Refining a nanobody against a NIPSNAP family protein

Our target was a NIPSNAP family protein from an Oscillospiraceae bacterium. The site spanned helices and strands, with aromatic and aliphatic side chains lying among charged ones.

Here is the target's sequence: MMYEVRIYRAKEGKFDKICNRFSDGTLRIFEKLNIEVTDFWIDKNKGVLVYVCKFDDIADQAKKWGLFSGDPEWKDLKMKSEENGPLLESIESFNMERAPFFNSK

And here is the starting nanobody: QVQLQESGGGLVQPGGSLTLSCAASGYTEAIQNMGWFRQAPGKENEGVAAIDNVEDFETYADSVKGRFTISRDNAKDTVYLRMNSLKPEDTAIYYCASLKQLTLRPSSARYWGQGTQVTVSS

Every structure and every effect on binding you will meet was computed by a predictive model, and none was measured. Residues are numbered sequentially along each chain, without an antibody scheme. Each mutant was made from, and compared with, the best design so far, which I will call the parent. Changed residues are always the nanobody's, and the partners they touch are the target's.

1. Let us begin with Ile31Thr and Phe57Arg. Ile31, in CDR1, had no steady contact, while Phe57, in CDR2, lay against the target's Leu88, Ser90 and Ile91. The mutant scored far below the parent and could not be placed reliably. A charge probably suited that largely nonpolar patch poorly, though either change could have been responsible.

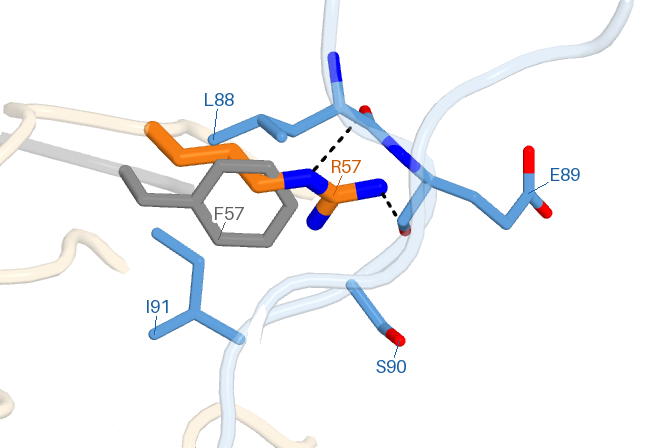
Phe57Arg is shown by target residues Leu88 to Ile91, with the old side chain gray, the new one orange and the target's residues blue. The close-ups each come from a single predicted structure, whose polar contacts are dashed; the text goes by what most predictions agree on, which may be fewer bonds.

2. Next came Ala30Met and Glu55Arg. Ala30, in CDR1, had no regular partner. Glu55, in CDR2, formed a salt bridge with target Arg21, hydrogen-bonded to Tyr8, leaned on Trp74 and made a backbone hydrogen bond with Lys78. This pair scored far below the parent. No dependable pose emerged, plausibly because the reversed charge repelled Arg21.

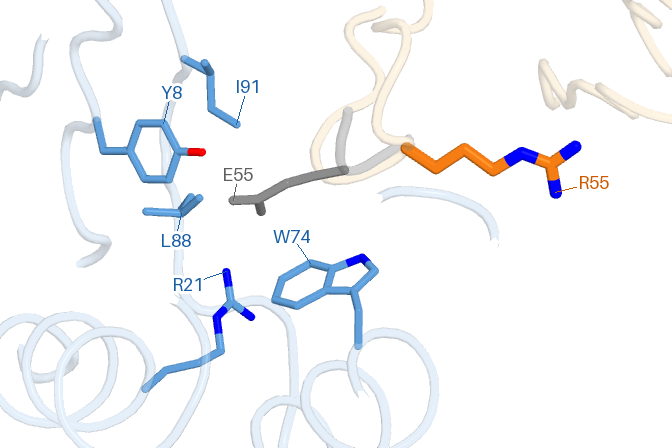
Glu55Arg, laid onto the parent's pose, appears among target Tyr8, Arg21 and Trp74.

3. Asn33Asp changed a CDR1 residue that grazed target Ser93, and Phe57Trp enlarged the ring on the Leu88 patch. The mutant scored about level with the parent, which was retained. Asp33 still grazed Ser93, while Trp57 added contact with Glu89 and a hydrogen bond to the Leu88 backbone. There was apparently room for a bigger ring, but no net reward.

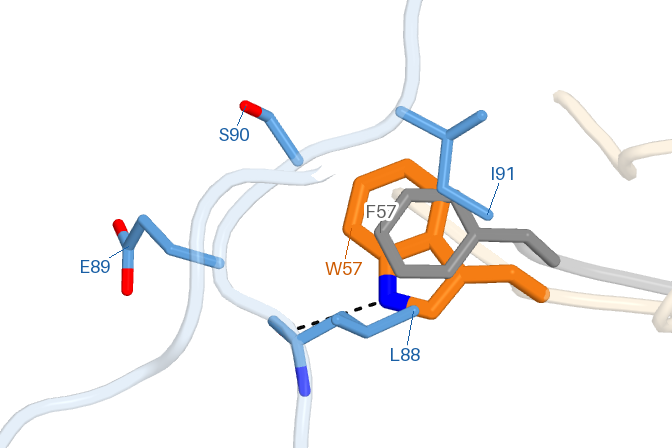
Phe57Trp is shown with target Leu88, Glu89, Ser90 and Ile91.

4. Now consider Val54Asp with Leu102Ala. Val54, in CDR2, nestled against the target's Arg6, Trp65 and Phe68, and Leu102, in CDR3, brushed Ile91. The result was far below the parent, without a trustworthy pose. I suspect that burying a carboxylate against two aromatic rings cost more than Arg6 could repay.

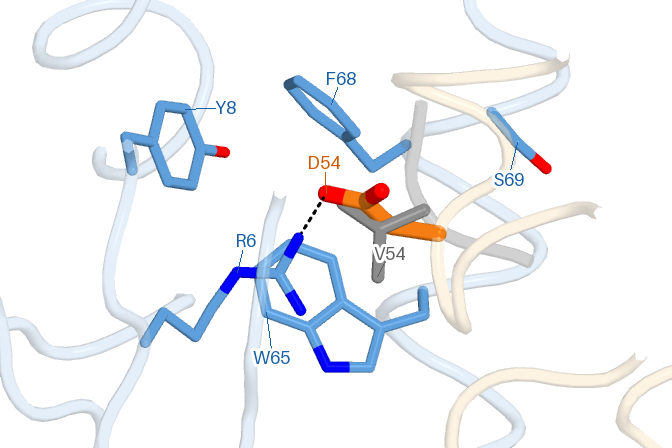
Val54Asp is shown near target Arg6, Trp65 and Phe68.

5. Asn53Asp and Phe57Ile both fell in CDR2, where Asn53 made a backbone hydrogen bond with target Ser69 and Phe57 covered the Leu88 patch. Together they scored far below the parent. With no reliable pose to inspect, the added charge and isoleucine's different shape both remained suspects.

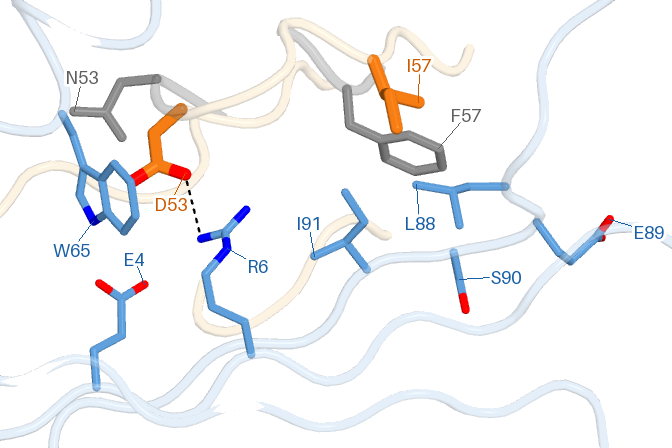
Phe57Ile and Asn53Asp appear with target Arg6, Trp65, Leu88 and Ile91.

6. Asp52Glu lengthened the CDR2 acid paired with target Arg6, and Phe57Leu replaced the ring on Leu88, Ser90 and Ile91. This mutant scored above the parent and took its place. Glu52 kept the salt bridge and reached Ile91, while Leu57 preserved the ring's contacts. Elsewhere, nanobody Glu29 met target Ile58, Glu55 met Ile91, and Gln101, in CDR3, hydrogen-bonded to the Ser93 backbone. The two changes may together have seated the loops more snugly.

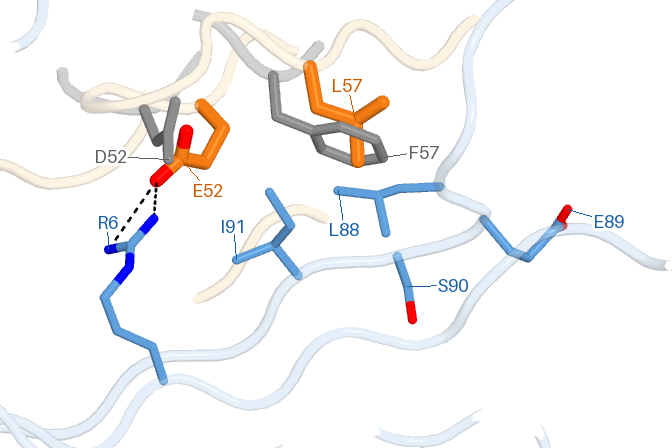
Phe57Leu and Asp52Glu appear with target Arg6, Leu88, Ser90 and Ile91.

7. Into that parent went Glu52Gln and Val54Trp. Glu52 paired with target Arg6, and Val54 sat against Arg6, Trp65 and Phe68. The mutant scored far below the parent, and its placement was uncertain. Glutamine could not form the salt bridge, and tryptophan may have overfilled valine's space.

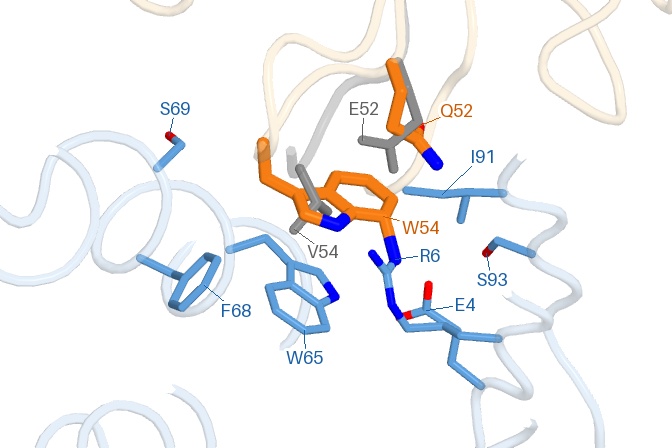
Val54Trp and Glu52Gln are shown with target Arg6, Trp65, Phe68 and Ile91.

8. Glu52Asp shortened the acid touching target Arg6 and Ile91, while Glu55Leu replaced the partner of Tyr8 and Arg21. These scored far below the parent, leaving no convincing pose. Leucine's side chain offered neither charge nor hydrogen bonding, a likely loss, although the shorter acid may also have mattered.

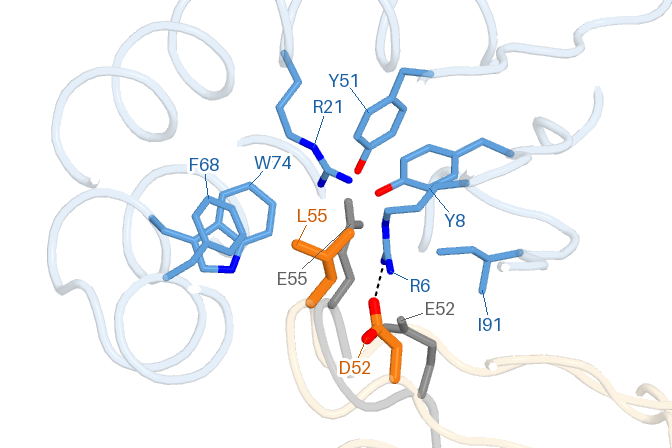
Glu55Leu and Glu52Asp are shown with target Arg6, Tyr8, Arg21 and Trp74.

9. Then came Leu57Ala and Leu102Glu. Leu57 rested on the target's Leu88, Ser90 and Ile91, and Leu102 just reached Ile91. The mutant scored below the parent. Both new residues only skimmed Ile91, suggesting that alanine was too small to cover the patch; the new charge was not tested separately.

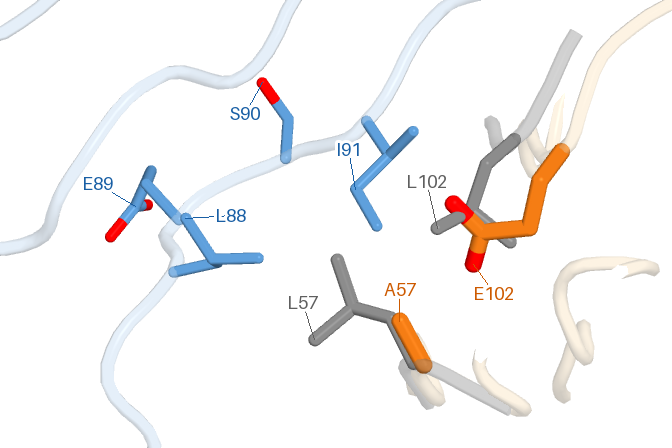
Leu57Ala and Leu102Glu appear beside target residues Leu88 to Ile91.

10. Leu57Ile and Leu102Tyr changed the same two leucines, one on the Leu88 patch and one at the edge of target Ile91. This combination scored below the parent. Ile57 lost Ser90, Tyr102 lightly touched Ile91 and Ser93, and the pose shifted. Nanobody Glu29, Glu52 and Gln101 lost their respective contacts with Ile58, Ile91 and Ser93. Either isoleucine's branching near the backbone or tyrosine's bulk could have nudged the nanobody aside.

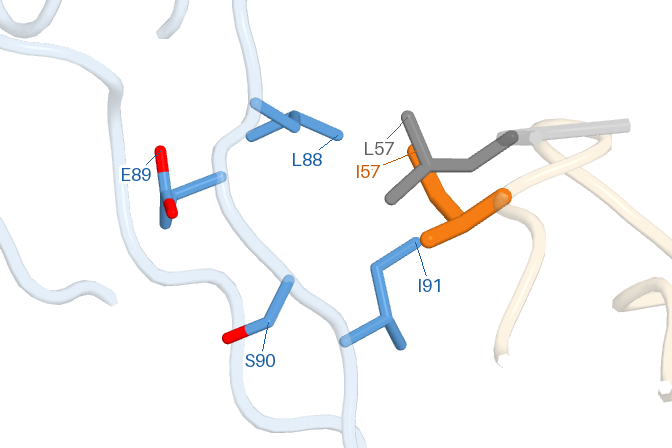
Leu57Ile is shown beside target Leu88, Ser90 and Ile91.

11. Gln32Leu altered a CDR1 residue in faint contact with target Gln61, and Glu52Gln neutralized the partner of Arg6. The mutant scored far below the parent, with no secure placement. Both mutants carrying Gln52 had now behaved alike, which pointed to the missing charge without proving it.

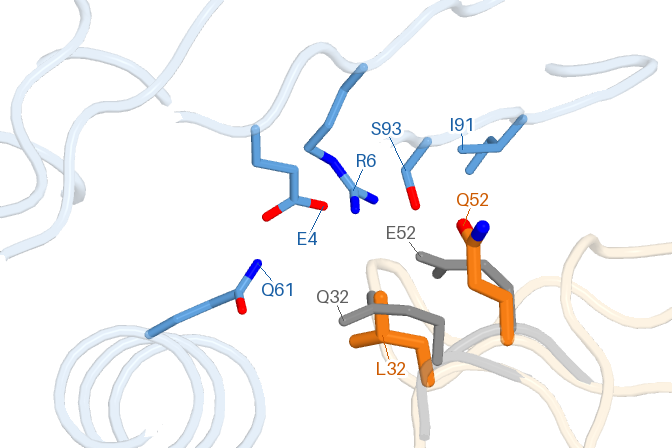
Gln32Leu and Glu52Gln, laid onto the parent's pose, appear with target Arg6, Gln61 and Ile91.

12. What about Glu52Tyr with Glu55Leu? The original acids paired with target Arg6 and Arg21, respectively. Their replacements scored far below the parent and gave no credible pose. Presumably, extra nonpolar surface could not stand in for two salt bridges.

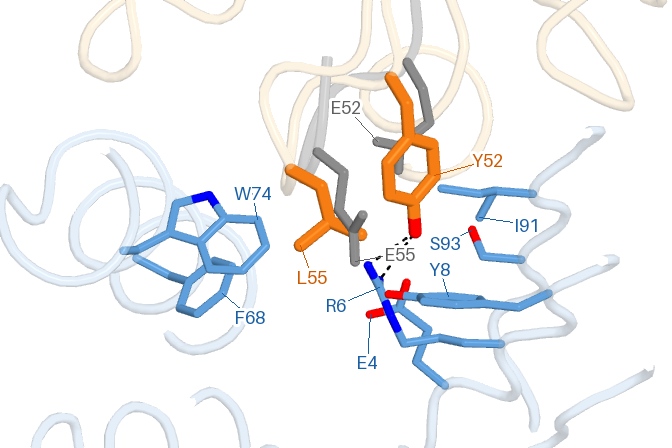
Glu55Leu and Glu52Tyr are shown with target Arg6, Tyr8, Trp74 and Ile91.

13. Val54Pro and Leu57Ile changed two packing residues, the first against target Arg6, Trp65 and Phe68, the second on the Leu88 patch. The outcome was far below the parent. Pro54 kept the aromatic contacts and gained a backbone hydrogen bond with Ser69 but lost Arg6, while Ile57 merely brushed Lys78 and Ile91. Nanobody Glu55 switched its salt bridge from Arg21 to Arg6, and Gln101 lost its bond to Ser93. CDR2 seemed to have rearranged at a cost that new hydrogen bonds did not offset.

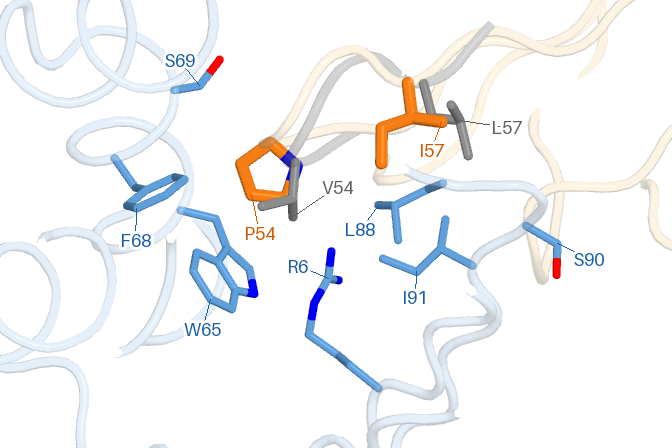
Val54Pro and Leu57Ile appear with target Trp65, Phe68, Leu88 and Ile91.

14. Turn now to Ala30Asp and Glu55Ala. Ala30 grazed target Ile58, and Glu55 engaged Tyr8, Arg21, Trp74 and Ile91. The mutant scored far below the parent. Asp30 found no steady partner, and neighboring Glu29 lost target Ile58. Ala55 lay against Phe68 and Trp74, with a backbone hydrogen bond to the latter, but this probably could not replace the bonds to Tyr8 and Arg21.

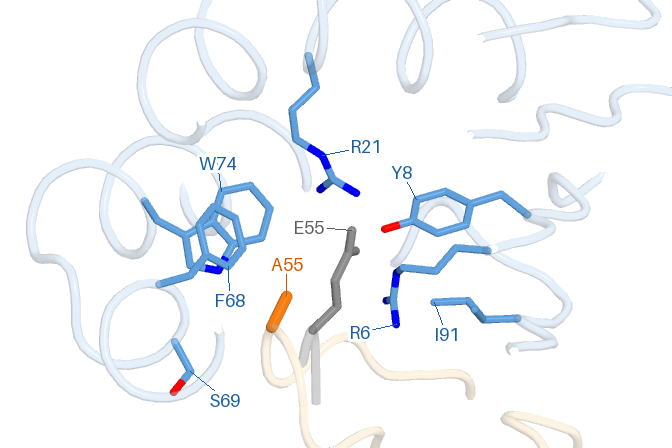
Glu55Ala is shown among target Tyr8, Arg21, Phe68 and Trp74.

15. Val54Thr and Glu55Thr replaced the valine beside target Trp65 and Phe68 and the acid bonded to Tyr8 and Arg21. The pair scored below the parent. Thr54 hydrogen-bonded to Arg6 and kept Trp65 but lost Phe68; Thr55 retained only Trp74 and Ile91. The surviving packing may have softened the loss of the acid's bonds.

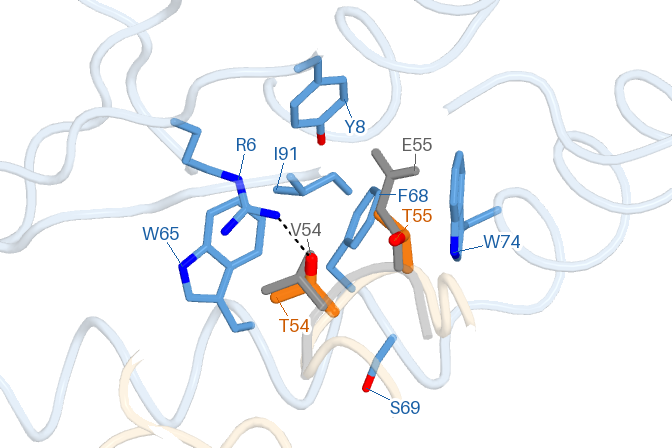
Glu55Thr and Val54Thr appear with target Arg6, Trp65, Trp74 and Ile91.

16. Asp56Gly, in CDR2, and Lys100Arg, in CDR3, changed two residues without steady target contacts. Scoring above the parent, this mutant became the new one. Gly56 only grazed target Lys78, and Arg100 had no regular partner, so the contacts did not explain the gain.

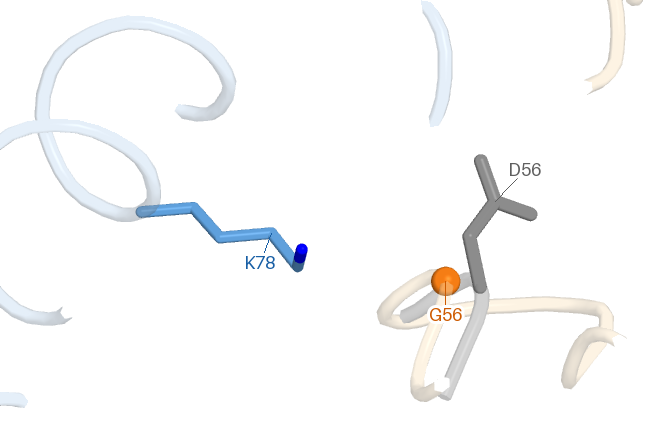
Asp56Gly is shown beside target Lys78.

17. Ile31Phe replaced a residue that brushed target Gly66, and Glu52Asp shortened the acid on Arg6 and Ile91. They scored far below the parent. Phe31 made no lasting contact, yet Asp52 kept both partners. Nanobody Gln101 lost its bond to Ser93, and Glu55 approached target Leu88 and the like-charged Glu82. The shorter acid may have pulled the loop out of position, though the new ring could also have been responsible.

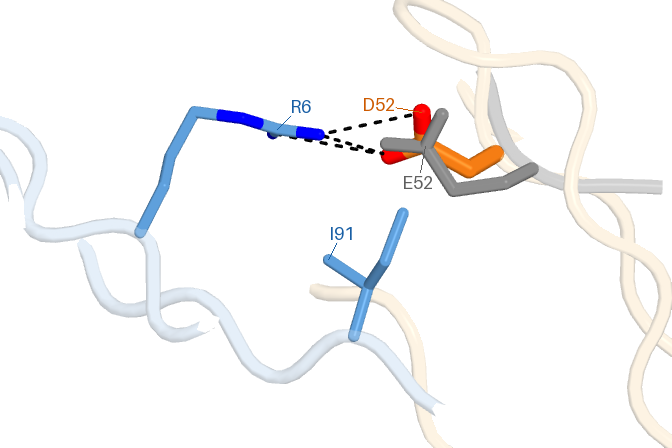
Glu52Asp is shown with target Arg6 and Ile91.

18. Ile31Leu and Gly56Thr changed residues that lightly touched target Gly66 and Lys78, respectively. The mutant scored above the parent, and both changes were kept. Leu31 had no steady contact, and Thr56 still grazed Lys78. Nanobody Glu29 took over from Ala30 against target Ala62, while Glu55 came near Glu82, so that proximity was evidently tolerable. These small shifts offered no clear reason for the gain.

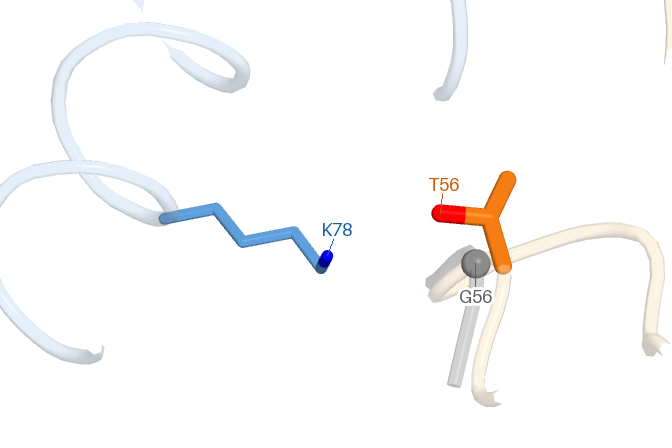
Gly56Thr is shown beside target Lys78.

That mutant was the best overall. Carrying Ile31Leu, Asp52Glu, Asp56Thr, Phe57Leu and Lys100Arg, it scored far above the starting nanobody, with a confidently predicted interface.

Here is its sequence: QVQLQESGGGLVQPGGSLTLSCAASGYTEALQNMGWFRQAPGKENEGVAAIENVETLETYADSVKGRFTISRDNAKDTVYLRMNSLKPEDTAIYYCASLRQLTLRPSSARYWGQGTQVTVSS

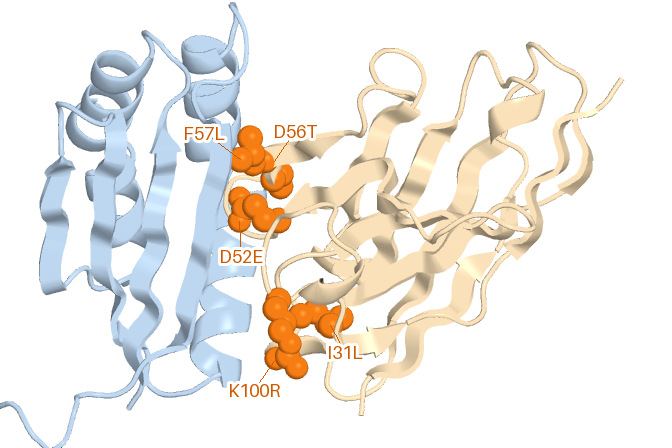
The whole final complex is shown with the target pale blue, the nanobody pale orange and the side chains that differ from the start as orange spheres.

So what did this target want from a binder? The predictions favored a CDR2 with two glutamates: Glu52 paired with target Arg6, and Glu55 with Arg21 and Tyr8. Alongside them, they favored a compact, nonpolar Val54 against Trp65 and Phe68, and Leu57 across Leu88, Ser90 and Ile91, where aromatic rings were also accommodated. Support came from nanobody Glu29 on target Ala62, framework Asn74 bonded to Ser69, and Gln101 along Glu92, Ser93 and Phe94.

Because changes came in pairs, single positions must be read cautiously. Still, predicted binding suffered whenever a mutant lost either acid, replaced Val54, or put arginine, alanine or isoleucine at position 57. The predictions favored preserving that core chemistry, adjusting its fit gently, and exploring peripheral nanobody positions such as 31, 56 and 100.